Interviewer: The target is a four helix bundle protein from an Oscillospiraceae bacterium: MLKCIRGDIVKENKLIELSMDFSVSVLNAVDSIKGHYALINQIERSATSIGANIHEANYAQSKADFISKLQIALKETYETEYWLELFQKAGFLNEVTTKALLNQCGTIRRLLIASVNTAKNNK

The starting nanobody, numbered sequentially along its chain, is: QVQLAESGGGLVQPGGSLRLSCSASGGDLRFELMGWYRQAPGKQRELVASIFDDAGGITNYADSVKGRFTISRDNVEKRVYLEMNNLKPEDTAVYYCNAAVGRDTYWGQGTQVTVSS

Designer: Every structure and binding effect here is a model's prediction, presumably a reasonable guess but never a measurement.

Interviewer: What does L33I+F52L+I58T+R103T do?

Designer: The modelled interaction gets much weaker, with no reliable pose. In the starting binder, L33 rests on target V96 and T97, F52 on S25, A100 and L101, and I58 on D21, while R103 hydrogen-bonds to the target's G91 backbone. With all four altered, I can't single out a cause.

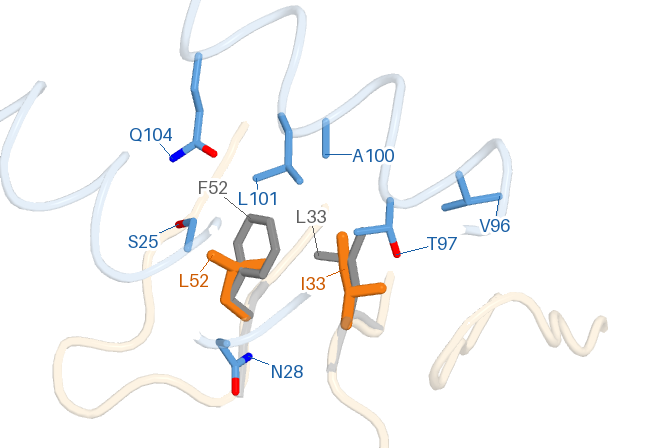
F52L and L33I overlaid on the earlier pose near target S25, V96 and A100, with old side chains gray, new ones orange and target residues blue. Throughout, dashed lines are the polar contacts of just the one model drawn; the text counts only contacts that most of the models share.

Interviewer: And E32S+A55V+I58T+D104E?

Designer: Again the modelled interaction is far weaker, and the binder's placement is uncertain. The edits replace CDR1's E32, which hydrogen-bonds to target S32 and T97, and CDR2 residues touching target V24 and D21. Serine may be too short for those bonds, but it isn't tested alone.

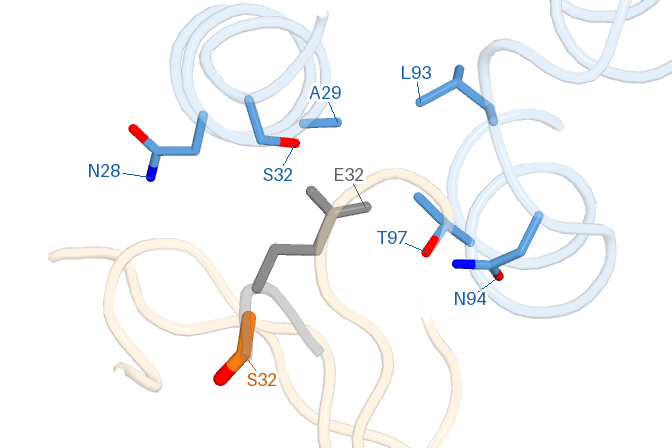
E32S beside target A29, S32 and T97.

Interviewer: What about L33F alone?

Designer: It weakens the modelled interaction greatly, leaving no dependable pose. Leucine fits against target V96 and T97, where a larger, rigid ring may not have room.

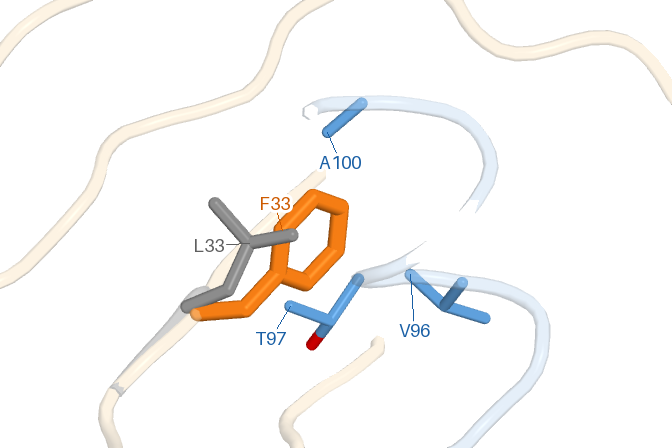
L33F overlaid on the earlier pose, with target V96, T97 and A100.

Interviewer: How does E32M fare?

Designer: The modelled interaction becomes much weaker, and the model can't settle on a pose. Methionine has similar reach but can't reproduce glutamate's hydrogen bonds to target S32 and T97, which suggests this spot prefers a polar group.

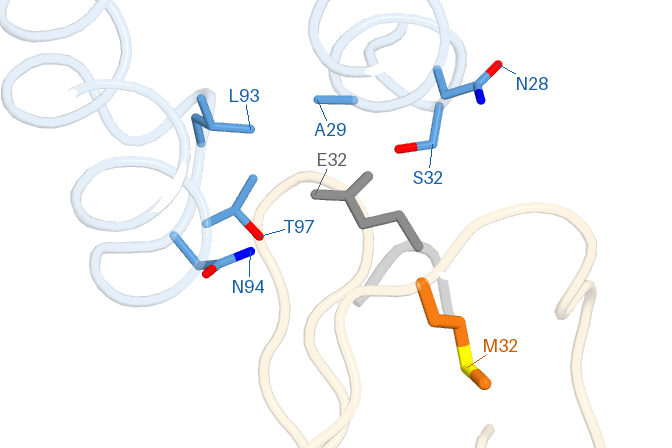
E32M near target A29, S32 and T97.

Interviewer: What happens with D54T?

Designer: The modelled interaction gets stronger, and this variant becomes the incumbent, the design later edits build on. The CDR2 aspartate has no consistent partner, whereas threonine lies against target V24 and S25. Its methyl group probably suits the valine, and removing a negative charge near target D21 may help.

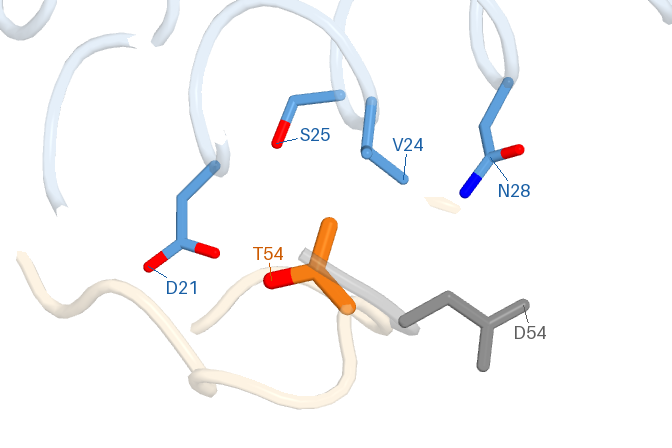
D54T with the old binder overlaid on the new pose, near target D21, V24 and S25.

Interviewer: And T105E, in CDR3?

Designer: The modelled interaction is essentially unchanged, so the incumbent stays. Glutamate keeps threonine's contacts with target N94 and V96 and adds hydrogen bonds to the backbone of E95 and V96. It also approaches E95's negative charge, and binder D53 loses a bond to target N28, so gains and costs may cancel.

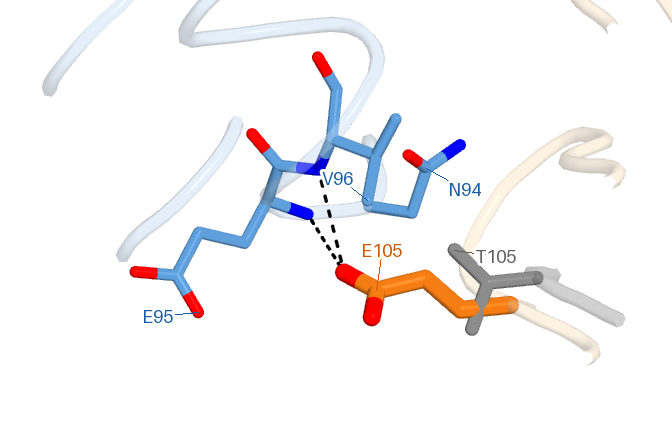
T105E beside target N94, E95 and V96.

Interviewer: What comes of E32N?

Designer: There is no real change in the modelled interaction, and the edit isn't kept. Glutamate touches target A29 and hydrogen-bonds to T97; the shorter asparagine bonds to the target's N28 backbone instead. One polar attachment seems to substitute for another.

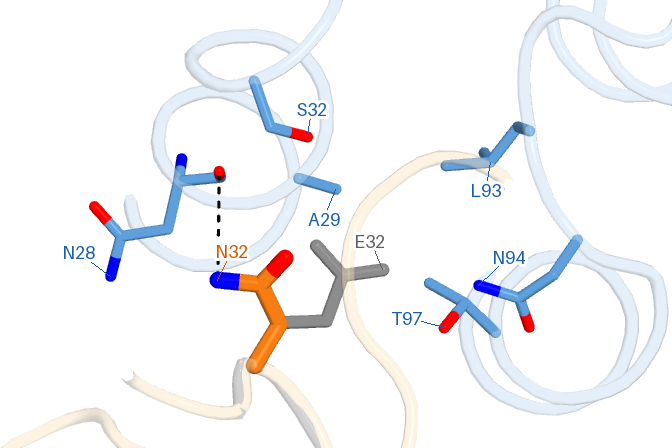
E32N near target N28, A29 and T97.

Interviewer: How about E32N+G56S+I58P+T105E?

Designer: Together they strengthen the modelled interaction, and all four enter the incumbent. Binder S56 hydrogen-bonds to target D21, which glycine only grazes. P58 keeps isoleucine's contact with D21 but drops Q104. N32 and E105 bond as they do singly, and binder Y37, N98 and W107 gather on target V96. The serine's bond is a plausible contributor, but neither CDR2 edit is isolated, and the two neutral edits could matter in combination.

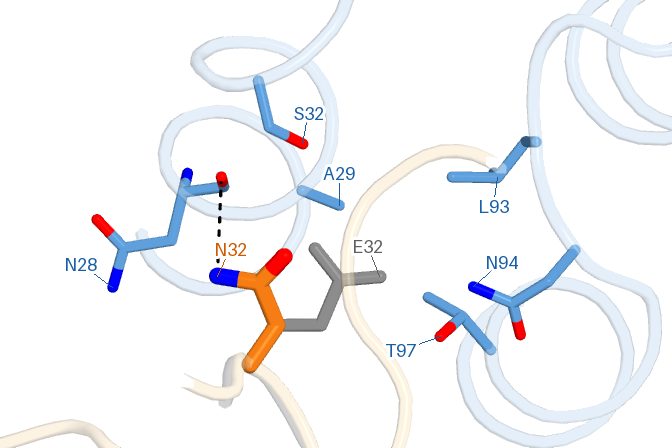
E32N, one of the combined edits, near target N28 and T97.

Interviewer: What does V101G do?

Designer: The modelled interaction weakens. Both residues only brush target S32 and N94, and other binder residues even gain contacts, so contacts don't explain it. A second glycine beside binder G102 may make CDR3 too flexible.

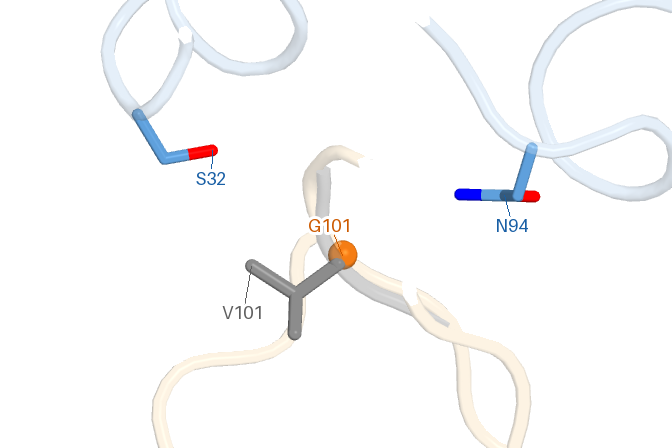
V101G near target S32 and N94.

Interviewer: And E105Y?

Designer: This gives a weaker modelled interaction. Tyrosine covers target N94, E95 and V96 and hydrogen-bonds to E95, removing the like-charge pairing. But glutamate's two bonds to the target backbone disappear, and binder W107 leaves V96. The ring may fit this spot less well.

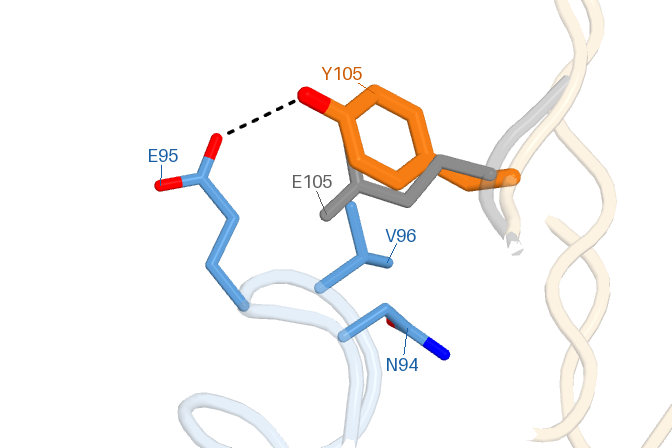
E105Y against target N94, E95 and V96.

Interviewer: What of F52S+S56Y+G102W+R103M?

Designer: The modelled interaction is much weaker, and no credible pose emerges. The binder gives up F52's broad contact and S56's bond to target D21. It also puts a bulky tryptophan where G102's backbone bonds to target S32 and N94. Any of these could be costly.

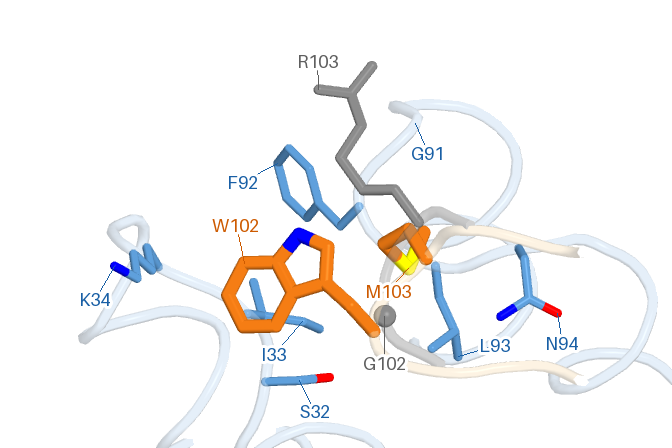
G102W and R103M overlaid on the earlier pose, near target S32, G91 and N94.

Interviewer: What if position 32 reverts, with N32E?

Designer: The modelled interaction gets weaker. Glutamate trades the bond to the target's N28 backbone for bonds to N94 and T97, and touches A29, so the contacts offer no clear explanation. The two residues perform alike in the earlier background, suggesting the preference depends on the edits made since.

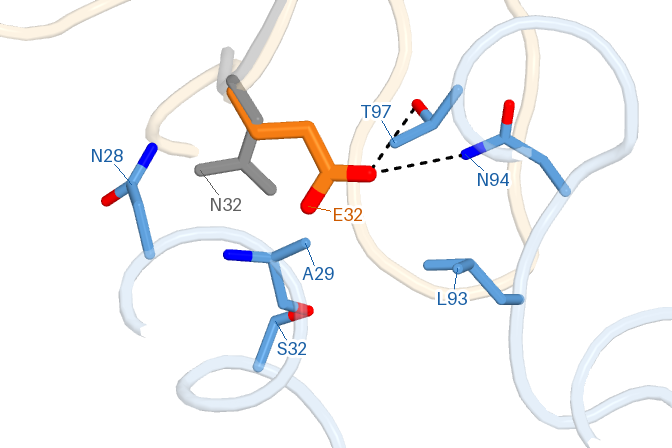
N32E near target N28, A29, N94 and T97.

Interviewer: And N32Q+D53H+G102D+D104H?

Designer: A far weaker modelled interaction results, without a trustworthy pose. Binder D53 and D104 scarcely reach the target, whereas N32 and G102 both hydrogen-bond to it. Disturbing those two is the likelier cause, though the edits can't be separated.

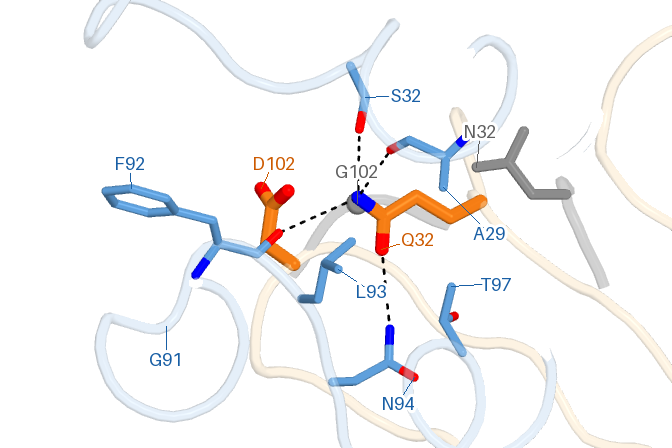
N32Q and G102D near target S32, N94 and T97.

Interviewer: How does F52E turn out?

Designer: It makes the modelled interaction weaker. Phenylalanine spans target S25, A100, L101 and Q104; glutamate offers only a hydrogen bond to S25, and binder P58 loses its contact with target D21. A charged group seems a poor replacement for a ring on this partly hydrophobic patch.

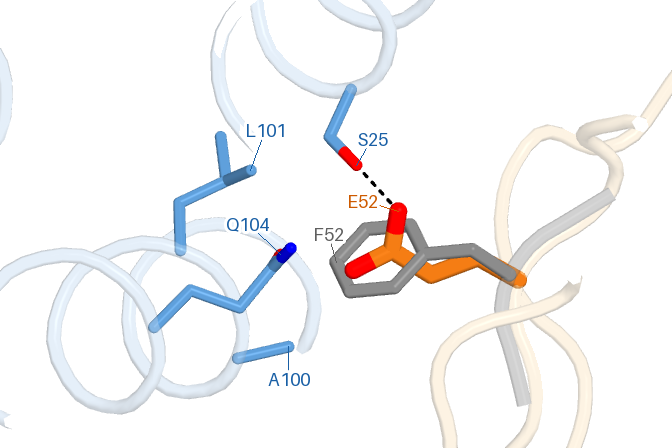
F52E facing target S25, A100, L101 and Q104.

Interviewer: What about D53I?

Designer: The modelled interaction grows stronger, and D53I joins the incumbent. Either residue hardly touches target N28, but binder N32 gains another hydrogen bond to N28. The benefit is probably indirect, perhaps through loop shape or the loss of a negative charge.

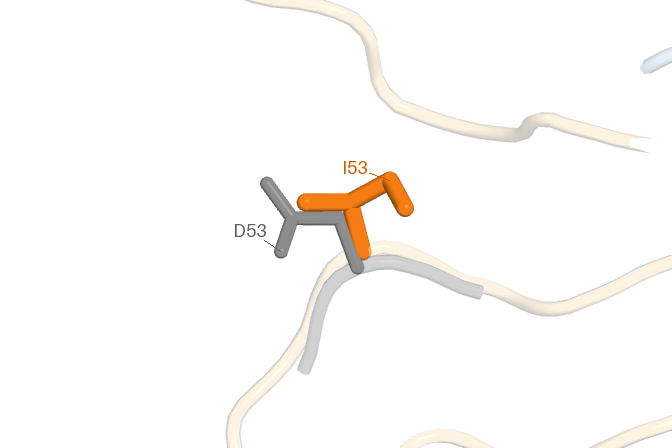
D53I, with no target residue near enough to be drawn.

Interviewer: And N32L+F52Y+T54M+R103L?

Designer: The modelled interaction weakens sharply, and the pose is unresolved. Leucine can't make N32's side-chain bonds to target N28. Tyrosine adds a hydroxyl at F52's patch, and methionine is bulkier than T54, which sits on target V24 and N28. Their separate effects are unknown.

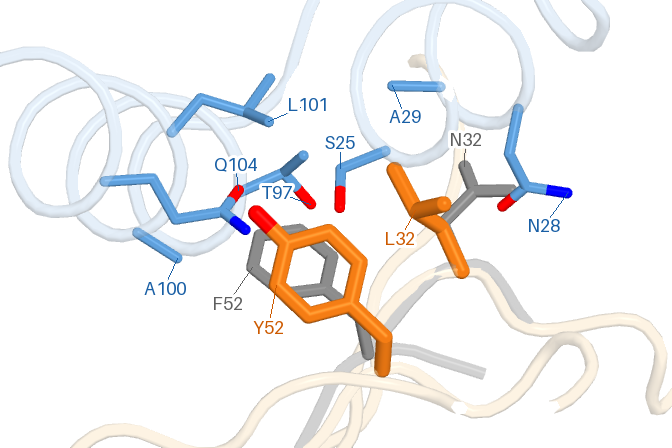
F52Y and N32L overlaid on the earlier pose, near target S25, N28 and L101.

Interviewer: What does N32Y+V101S+G102Q+E105A give?

Designer: A much weaker modelled interaction, with no convincing placement. The edits remove the side chains that bond to target N28 and to the E95 and V96 backbone, and add one where binder G102 meets target N94. Both CDR1 and CDR3 may lose their hold.

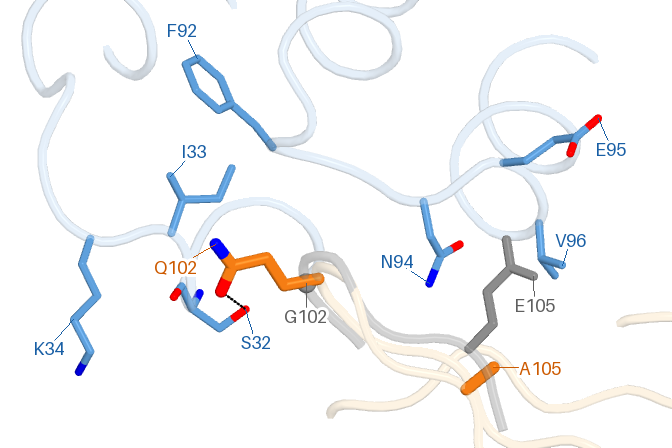
G102Q and E105A near target N94, E95 and V96.

Interviewer: And E105V?

Designer: The modelled interaction stays about level, and the incumbent keeps glutamate. Valine still touches target N94 and V96. The bonds to the target backbone go, as do binder N98's and W107's contacts with V96, but so does the like-charge pairing with target E95. Those bonds therefore look dispensable.

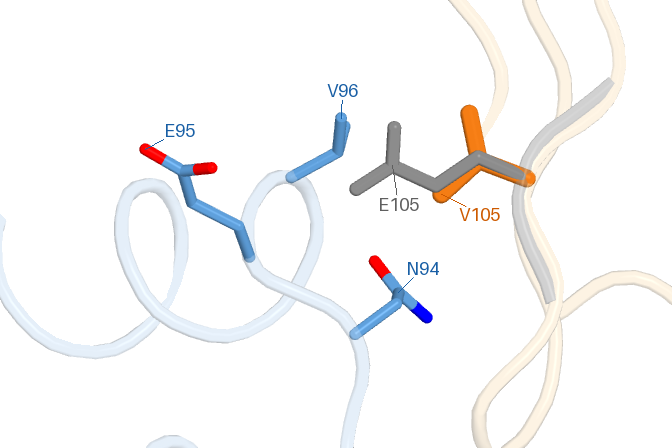
E105V beside target N94, E95 and V96.

Interviewer: What happens with F52L alone?

Designer: The modelled interaction comes out weaker. Leucine retains target A100, L101 and Q104 but no longer reaches S25, and neighbouring contacts shift, with binder P58 moving from target D21 to Q104. Hydrophobicity alone seems insufficient; the ring's breadth probably matters.

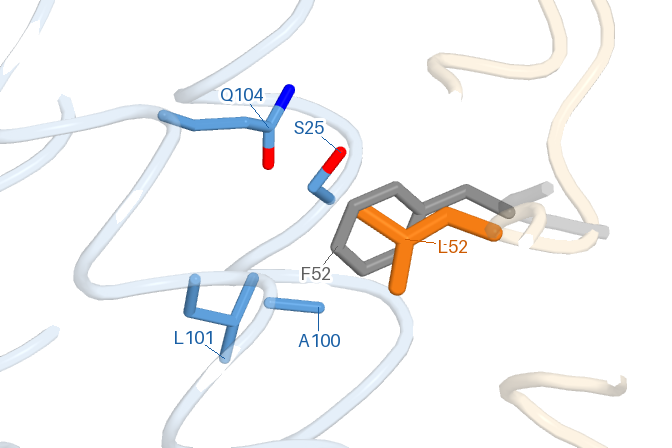
F52L facing target S25, A100, L101 and Q104.

Interviewer: Which design is best overall?

Designer: It carries E32N+D53I+D54T+G56S+I58P+T105E, with a confidently predicted interface and a much stronger modelled interaction than the start. Its sequence is: QVQLAESGGGLVQPGGSLRLSCSASGGDLRFNLMGWYRQAPGKQRELVASIFITASGPTNYADSVKGRFTISRDNVEKRVYLEMNNLKPEDTAVYYCNAAVGRDEYWGQGTQVTVSS

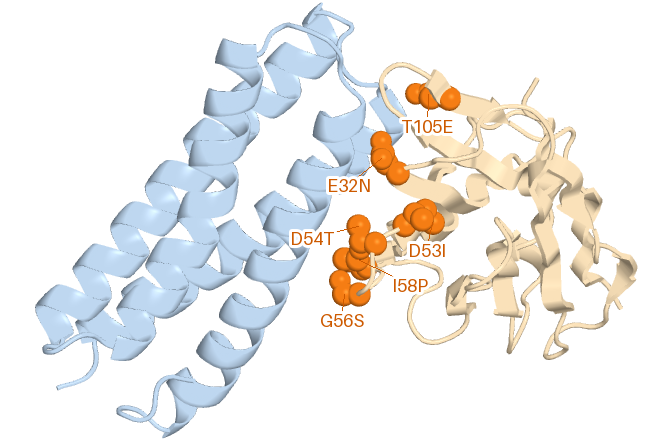
The final complex, with the target pale blue, the binder pale orange and side chains differing from the start as orange spheres.

Interviewer: So what does this target want from a binder?

Designer: The predictions favor covering two hydrophobic spots, with polar contacts around them. Target V96 is surrounded by binder L33, Y37, N98, A100, E105 and W107. Binder F52 bridges the helices at target S25, A100, L101 and Q104, and phenylalanine does better there than leucine or glutamate.

On the binder, they also favor asparagine at 32 to bond with target N28, threonine at 54 against target V24, and isoleucine over aspartate at 53. S56 and P58 meet target D21, though they are supported only as part of a combination. In CDR3, keep V101 and G102, whose backbone bonds to target N94; every variant replacing G102 does poorly, though always alongside other edits. Position 105 accepts glutamate, threonine or valine.

The predictions argue against phenylalanine at 33, methionine at 32, glycine at 101 and tyrosine at 105, and against replacing several contact residues at once.